# Variants of a minibinder against tRNA (cytidine(34)-2'-O)-methyltransferase

The target is a bacterial tRNA (cytidine(34)-2'-O)-methyltransferase.

Target sequence: MAFKIVLVEPQIPPNTGNIGRLCIATKSELHLVEPLGFDITEKAVRRAGLDYWKHINLTIHPSYAAFREAVGADARLFFFTKFATTTLYETKFQKDDYLVFGKETTGLPPEVHANEPKDRLLRVPMPGQDIVRSLNLAGTAHVAIYEALRQTEFNA

Starting binder sequence: QLKDWGSVNLDGKNAKELFELMAELVEDYQEYGDSEEMKKMLVAFEKNFKKAISKVSTEEIYEYMFQ

The two are predicted to dock like this:
Amino acid sequence: MAFKIVLVEPQIPPNTGNIGRLCIATKSELHLVEPLGFDITEKAVRRAGLDYWKHINLTIHPSYAAFREAVGADARLFFFTKFATTTLYETKFQKDDYLVFGKETTGLPPEVHANEPKDRLLRVPMPGQDIVRSLNLAGTAHVAIYEALRQTEFNA
Amino acid sequence: QLKDWGSVNLDGKNAKELFELMAELVEDYQEYGDSEEMKKMLVAFEKNFKKAISKVSTEEIYEYMFQ
């Protein structure tokens, strides 16, 4: 598995669907942390017969606390927030790194990364930030995963 | 002008309509930021949205999700 993609409280189904396809294409895990802005269960997905969705290595966590408990103490987690002082390009990624993204409206809840080291908080730089305050969730995830892949797979 | 998200009527809307409104809210949040006014409207909208989306079938949501 290349990376472990975490969406905390995602709100807009097409963004999650697009990231799911991305996870298949990159051989990455997908983790969804409830509450979601839409109802999704493994049973309902299976009943719908969605061919490519069944190929996603998907885990749904009932809370961020449950996710963090399941992850273990030695995992490397990177939190994408526009408030970070470190860009993703200033960080060295490794296989199995967790890339954590927040909801479309407000991003990550502050408590998610409050006790994390500053160098684990990353931003995607936006030269046009005086006009646009944030990037689309699916777009941000694509940028992050492919920079991580560039470092770990494409230059290896 | 910024829409009054706290007063948007969500009754009777289907999945596409509901999530298009959520996407529009996301765009407004990006443009107007996290002012106290925007935060209050977001809280109100999310409460009403949760109630509205609970009346929409999961099949309809999946059809929208994978369009």
């Amino acid at each position: 598995m290349a990376f472990k993609i975490v969406l905390v409280e995602p709100q807009i189904p097409p963004n999650t669907g697009n990231i799911g396809r991305l996870c298949i294409a990159t051989k990455s895990e997908l983790h969804l942390v409830e509450p979601l802005g839409f109802d999704i269960t493994e049973k309902a997905v299976r009943r719908a017969g969605l061919d490519y969705w069944k190929h996603i290595n998907l885990t749904i966590h009932p809370s961020y606390a449950a996710f963090r408990e399941a992850v273990g103490a030695d995992a490397r987690l990177f939190f994408f927030t526009k408030f970070a002082t470190t860009t993703l390009y200033e960080t060295k990624f490794q296989k199995d790194d967790y890339l954590v993204f927040g909801k479309e409206t407000t991003g990550l809840p502050p408590e998610v990364h409050a006790n994390e080291p500053k160098d684990r908080l990353l931003r995607v730089p936006m030269p046009g930030q005086d006009i646009v305050r944030s990037l689309n969730l699916a777009g941000t995830a694509h940028v992050a995963i492919y920079e991580a892949l560039r470092q770990t797979e494409f230059n290896a | 002008q910024l829409k009054d998200w706290g007063s948007v009527n969500l009754d009777g809307k289907n999945a596409k309509e509901l999530f298009e409104l959520m996407a529009e809210l996301v765009e407004d949040y990006q443009e107007y930021g996290d002012s106290e006014e925007m935060k209050k409207m977001l809280v109100a909208f999310e409460k009403n949205f949760k109630k509205a989306i609970s009346k929409v079938s999961t099949e309809e949501i999946y059809e929208y999700m994978f369009q």

However plausible, the structures and binding effects described here are computed predictions, not measurements.

Trial 1. Modelling suggests that p.Glu31Ile leaves the strength of the interface about the same. In binder helix 1, Glu31 hydrogen-bonds through its backbone to target Arg133, whereas isoleucine only grazes target Ile131 and Arg133. That bond seems dispensable, and the starting design remains the current lead.

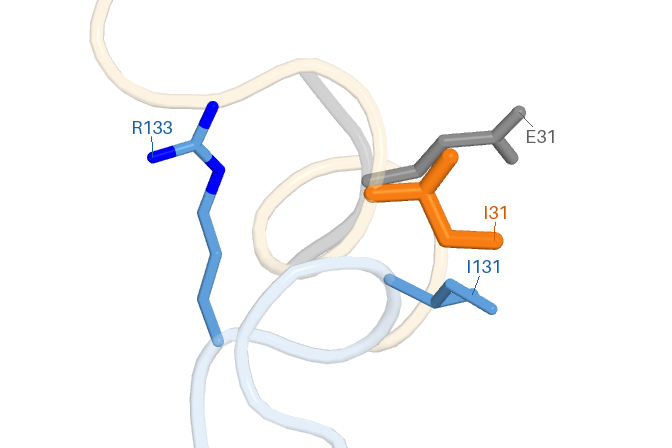
The p.Glu31Ile swap beside target Ile131 and Arg133, with the old side chain gray, the new one orange and target residues blue. In every panel, a dashed line is a polar contact in that particular model; the discussion ignores those that don't recur across predictions.

Trial 2. With p.Glu46Asn in place, the binder is predicted to match the current lead. Glu46, in binder helix 2, hydrogen-bonds to target Gln11, which the shorter asparagine scarcely reaches. Losing the bond apparently costs little, but the swap is not kept.

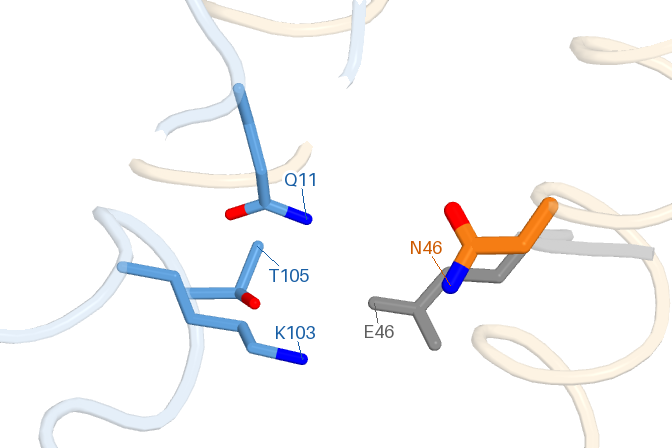
The p.Glu46Asn swap with target Gln11, Lys103 and Thr105.

Trial 3. The swap p.Met65Phe is classed as reducing predicted affinity. Met65, in binder helix 3, nestles among target Pro13, Thr16, Gly17, Phe38, Ile40 and Trp53. The variant cannot be placed reliably on the target, so its contacts are unknown. A rigid ring may fit poorly where a flexible chain can adapt, and methionine stays.

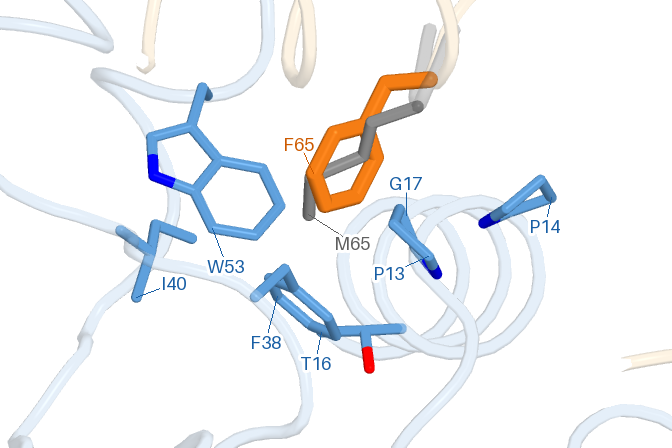
The p.Met65Phe swap among target Pro13, Thr16, Gly17, Phe38, Ile40 and Trp53.

Trial 4. For p.Phe19Thr, the prediction is essentially no change in binding. Phe19, in binder helix 1, rests against target Pro13, Gly37 and Phe38. Threonine meets target Pro14 instead, while binder Glu46 gains a hydrogen bond to target Thr105. These contacts may offset the missing ring, but the current lead stands.

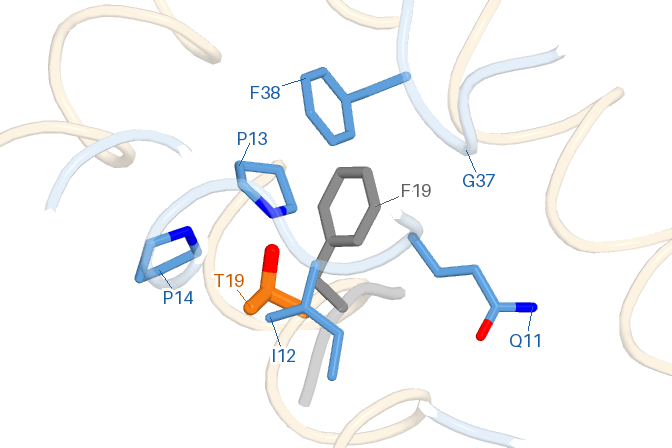
The p.Phe19Thr swap near target Pro13, Pro14, Gly37 and Phe38.

Trial 5. Relative to the current lead, p.Phe19Gln is expected to bind worse. No dependable bound arrangement emerges to show what replaces the ring's contacts with target Pro13, Gly37 and Phe38. Since threonine is tolerated, ring loss alone is an unlikely cause; the longer polar amide may suit this nonpolar patch poorly. The binder keeps Phe19.

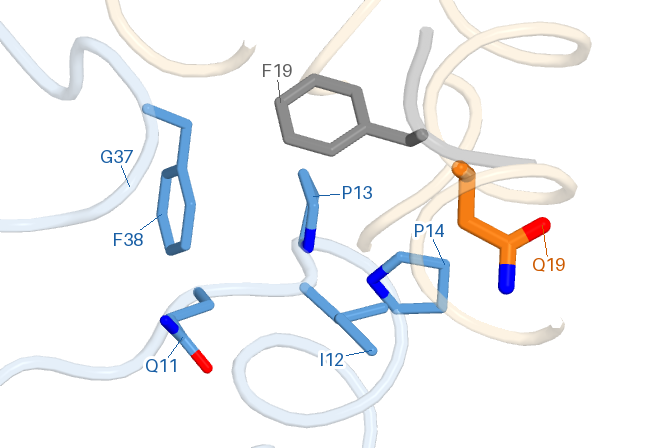
The p.Phe19Gln swap near target Pro13, Pro14, Gly37 and Phe38.

Trial 6. Modelling suggests that p.Glu31Leu neither strengthens nor weakens the interface. The backbone hydrogen bond to target Arg133 disappears, and leucine finds no lasting partner. As with isoleucine, a hydrophobic side chain seems to have little to grip here, and the swap is set aside.

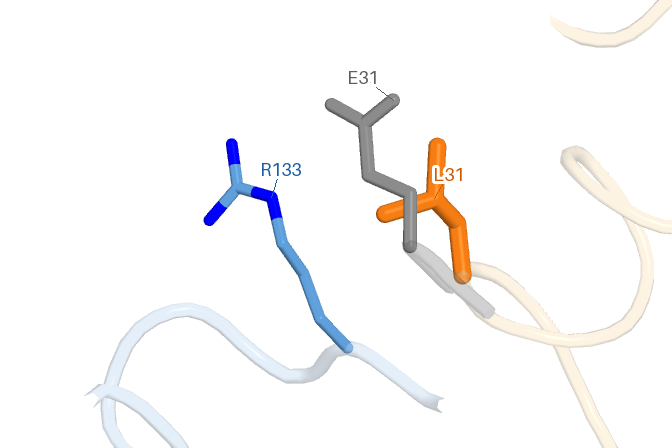
The p.Glu31Leu swap beside target Arg133.

Trial 7. With p.Gln30His in place, the binder is predicted to outbind the current lead. Gln30, in binder helix 1, hydrogen-bonds to target Ser134 and, through its backbone, to target Arg133. Histidine instead lies against Ser134 and hydrogen-bonds to target Lys82 and the backbone of target Glu104 and Thr105. Binder Glu31 also loses its bond to Arg133. A compact ring that combines packing with hydrogen bonding plausibly suits these polar loops, and the swap is carried forward.

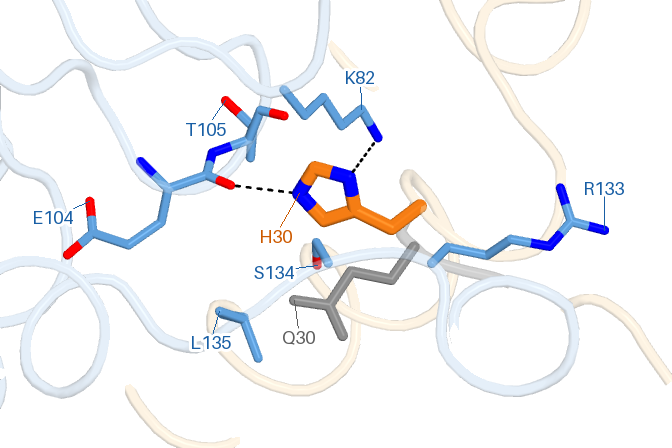
The p.Gln30His swap among target Lys82, Glu104, Thr105, Arg133 and Ser134.

Trial 8. The swap p.Ile61Trp is classed as lowering predicted affinity. In the current lead, Ile61 of helix 3 only brushes target Pro13 and Phe38. Tryptophan presses against both and against target Asp39, while binder Glu31 gains a salt bridge to target Arg133. The added contacts do not explain the decline, though the bulky ring may be awkward to accommodate. Isoleucine stays.

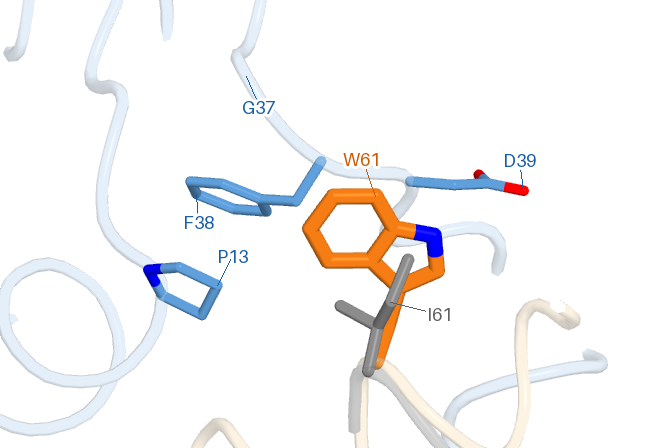
The p.Ile61Trp swap with target Pro13, Gly37, Phe38 and Asp39.

Trial 9. For p.Tyr62Phe, the short answer is no expected change in binding. Tyr62, in binder helix 3, hydrogen-bonds to the backbone of target Asp39 and Thr41 and contacts target Ile40, Ala44, Val45, Ala48 and Leu50. Phenylalanine gives up those bonds and settles against target Val45, Ala48, Leu50 and Trp53. The hydroxyl appears to offer little net benefit, and the current lead is unchanged.

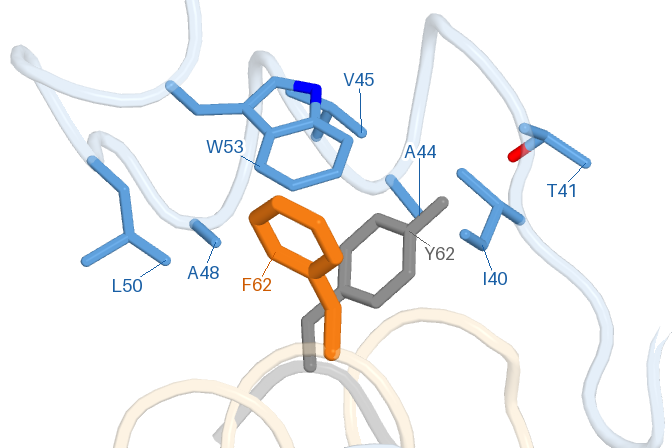
The p.Tyr62Phe swap near target Thr41, Val45, Ala48, Leu50 and Trp53.

Trial 10. Relative to the current lead, p.Tyr62Val is predicted to bind better. Valine forgoes tyrosine's hydrogen bonds and wider reach, sitting against just Ala44 and Val45 in a target helix. Because removing the hydroxyl alone is neutral, the gain may come from a small nonpolar group fitting this surface more comfortably than an aromatic ring. Val62 joins His30 in the current lead.

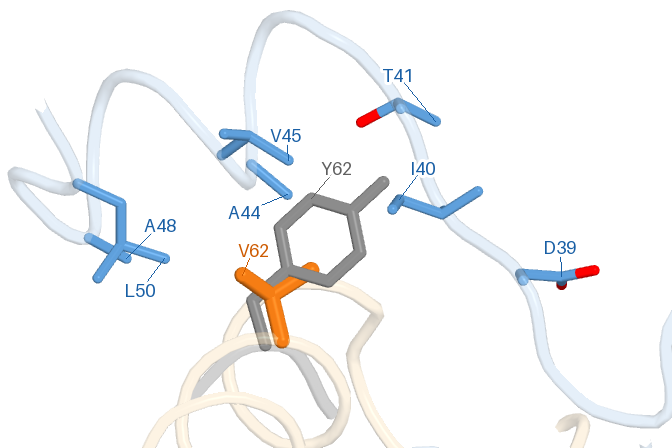
The p.Tyr62Val swap near target Asp39, Thr41, Ala44 and Val45.

Trial 11. Modelling indicates that p.Glu63Trp leaves the interface about as strong as before. At this position in binder helix 3, glutamate and tryptophan alike merely skim target Ala48. The site seems too peripheral for extra bulk to help, and glutamate is retained.

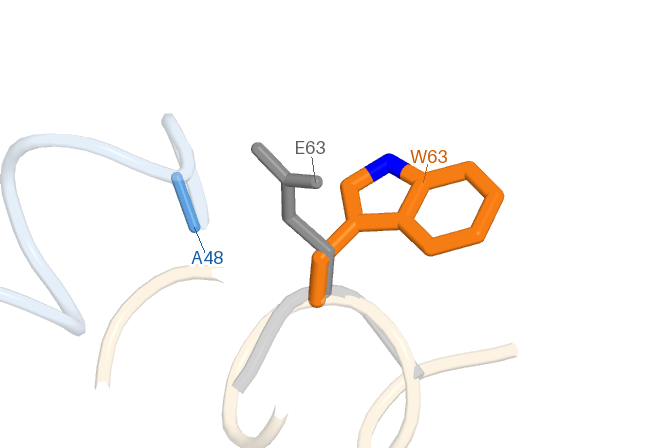
The p.Glu63Trp swap beside target Ala48.

Trial 12. With p.Phe66Tyr in place, the binder is expected to underperform the current lead. Phe66, in binder helix 3, contacts target Gly17, Leu50, Tyr52 and Trp53. Tyrosine holds only Leu50 and Tyr52, although binder Val62 gains contact with target Ala48. The hydroxyl may be unwelcome in these largely nonpolar surroundings, and the swap is dropped.

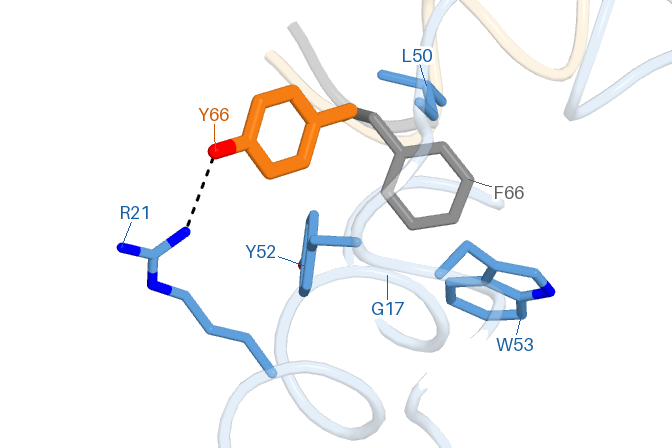
The p.Phe66Tyr swap among target Gly17, Arg21, Leu50, Tyr52 and Trp53.

Trial 13. The swap p.Phe66Met is classed as neutral for predicted affinity. Methionine loses target Gly17 but preserves packing with target Leu50, Tyr52 and Trp53, while binder Met65 loses target Phe38. Set beside tyrosine, this suggests that nonpolar character and contact with Trp53 matter more than aromaticity. The current lead keeps Phe66.

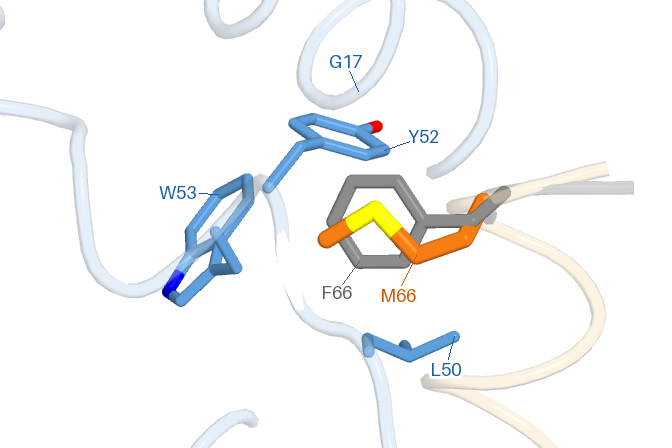
The p.Phe66Met swap among target Gly17, Leu50, Tyr52 and Trp53.

Trial 14. For p.Phe49Leu, the prediction is better binding. Phe49, in binder helix 2, hardly reaches target Gly37, and leucine makes no persistent target contact. Elsewhere, binder Met22 gains target Gln11 and binder Phe66 gains target Val45, while binder Val26, His30 and Thr58 lose their respective contacts with target Thr105, Lys82 and Asp39. This mixed exchange offers no clear explanation, though the binder's helices may settle differently around leucine. The swap is carried forward.

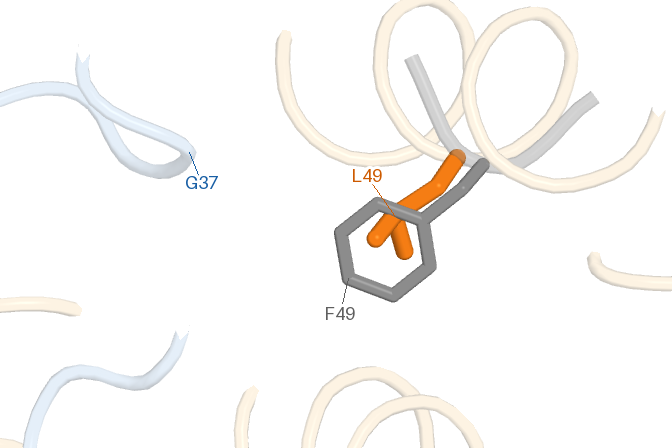
The p.Phe49Leu swap beside target Gly37.

Trial 15. Relative to the current lead, p.Met22His is predicted to bind far worse. Both side chains, in binder helix 1, lie against target Gln11 and Ile12. Binder Val26 gains target Ile12 and Thr105, and binder Thr58 gains target Ala44, but binder Met65 and Phe66 lose target Thr16 and Val45, respectively. A polar ring may be a poor partner for Ile12 and may shift how helix 3 sits. Methionine stays.

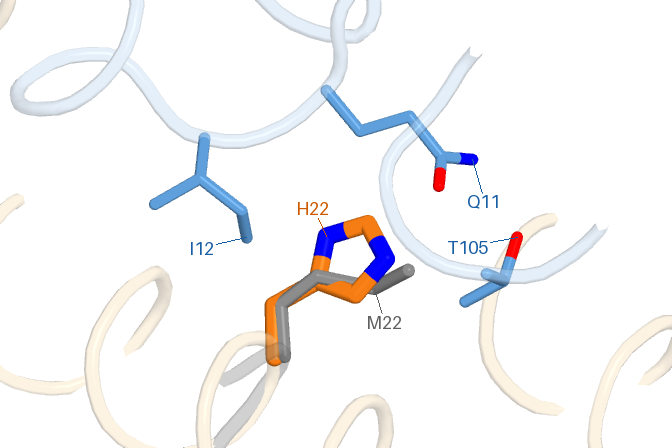
The p.Met22His swap with target Gln11, Ile12 and Thr105.

Trial 16. Modelling suggests that p.Met22Gln weakens the interface. Glutamine still meets target Gln11 and Ile12, and binder Val26, Thr58 and Ile61 gain target Thr105, Ala44 and Pro13, respectively. However, binder Met65 and Phe66 suffer the same losses as with histidine. Glutamine resembles methionine in size and flexibility, so polarity is the likely shared problem, perhaps aggravated in histidine by rigidity. The swap is not kept.

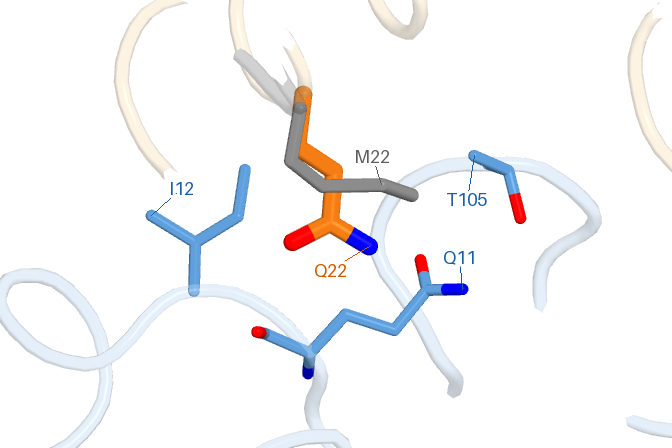
The p.Met22Gln swap with target Gln11, Ile12 and Thr105.

The best design overall carries p.Gln30His + p.Tyr62Val + p.Phe49Leu. It is predicted to bind far better than the starting design, and its interface is modelled with confidence.

Final binder sequence: QLKDWGSVNLDGKNAKELFELMAELVEDYHEYGDSEEMKKMLVAFEKNLKKAISKVSTEEIVEYMFQ

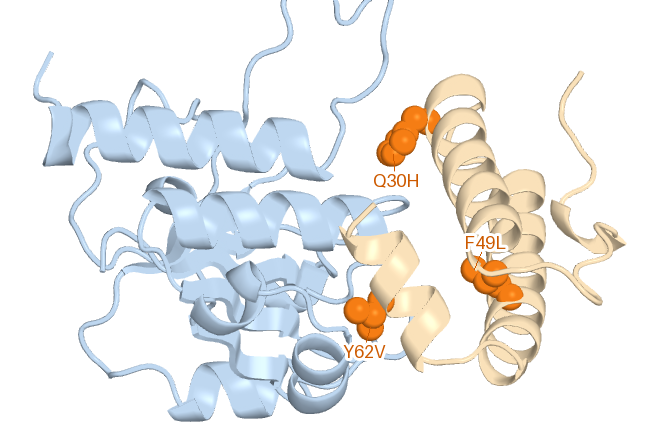
The final complex, with the target pale blue, the binder pale orange and side chains that differ from the start as orange spheres.

For this target, the predictions favor a largely nonpolar interface carried by binder helices 1 and 3. They prefer flexible methionine at binder position 22, against target Gln11 and Ile12, and at binder position 65, among target Pro13, Thr16, Gly17 and Ile40. Binder position 62 does best with a small valine facing target Ala44 and Val45, and position 66 with phenylalanine or methionine beside target Leu50 and Trp53. Near target Phe38, the binder retains Ile61 and Phe19, although threonine is tolerated at 19. The favored polar contact is binder His30, bonded to the backbone of target Glu104, while binder Leu49 seems to help indirectly.

The predictions argue against histidine or glutamine at binder position 22, glutamine at 19, tryptophan at 61, phenylalanine at 65 and tyrosine at 66, and are indifferent to the swaps tried at 31, 46 and 63. Overall, they favor side chains matched in size and polarity to the local surface over those that simply touch more of it.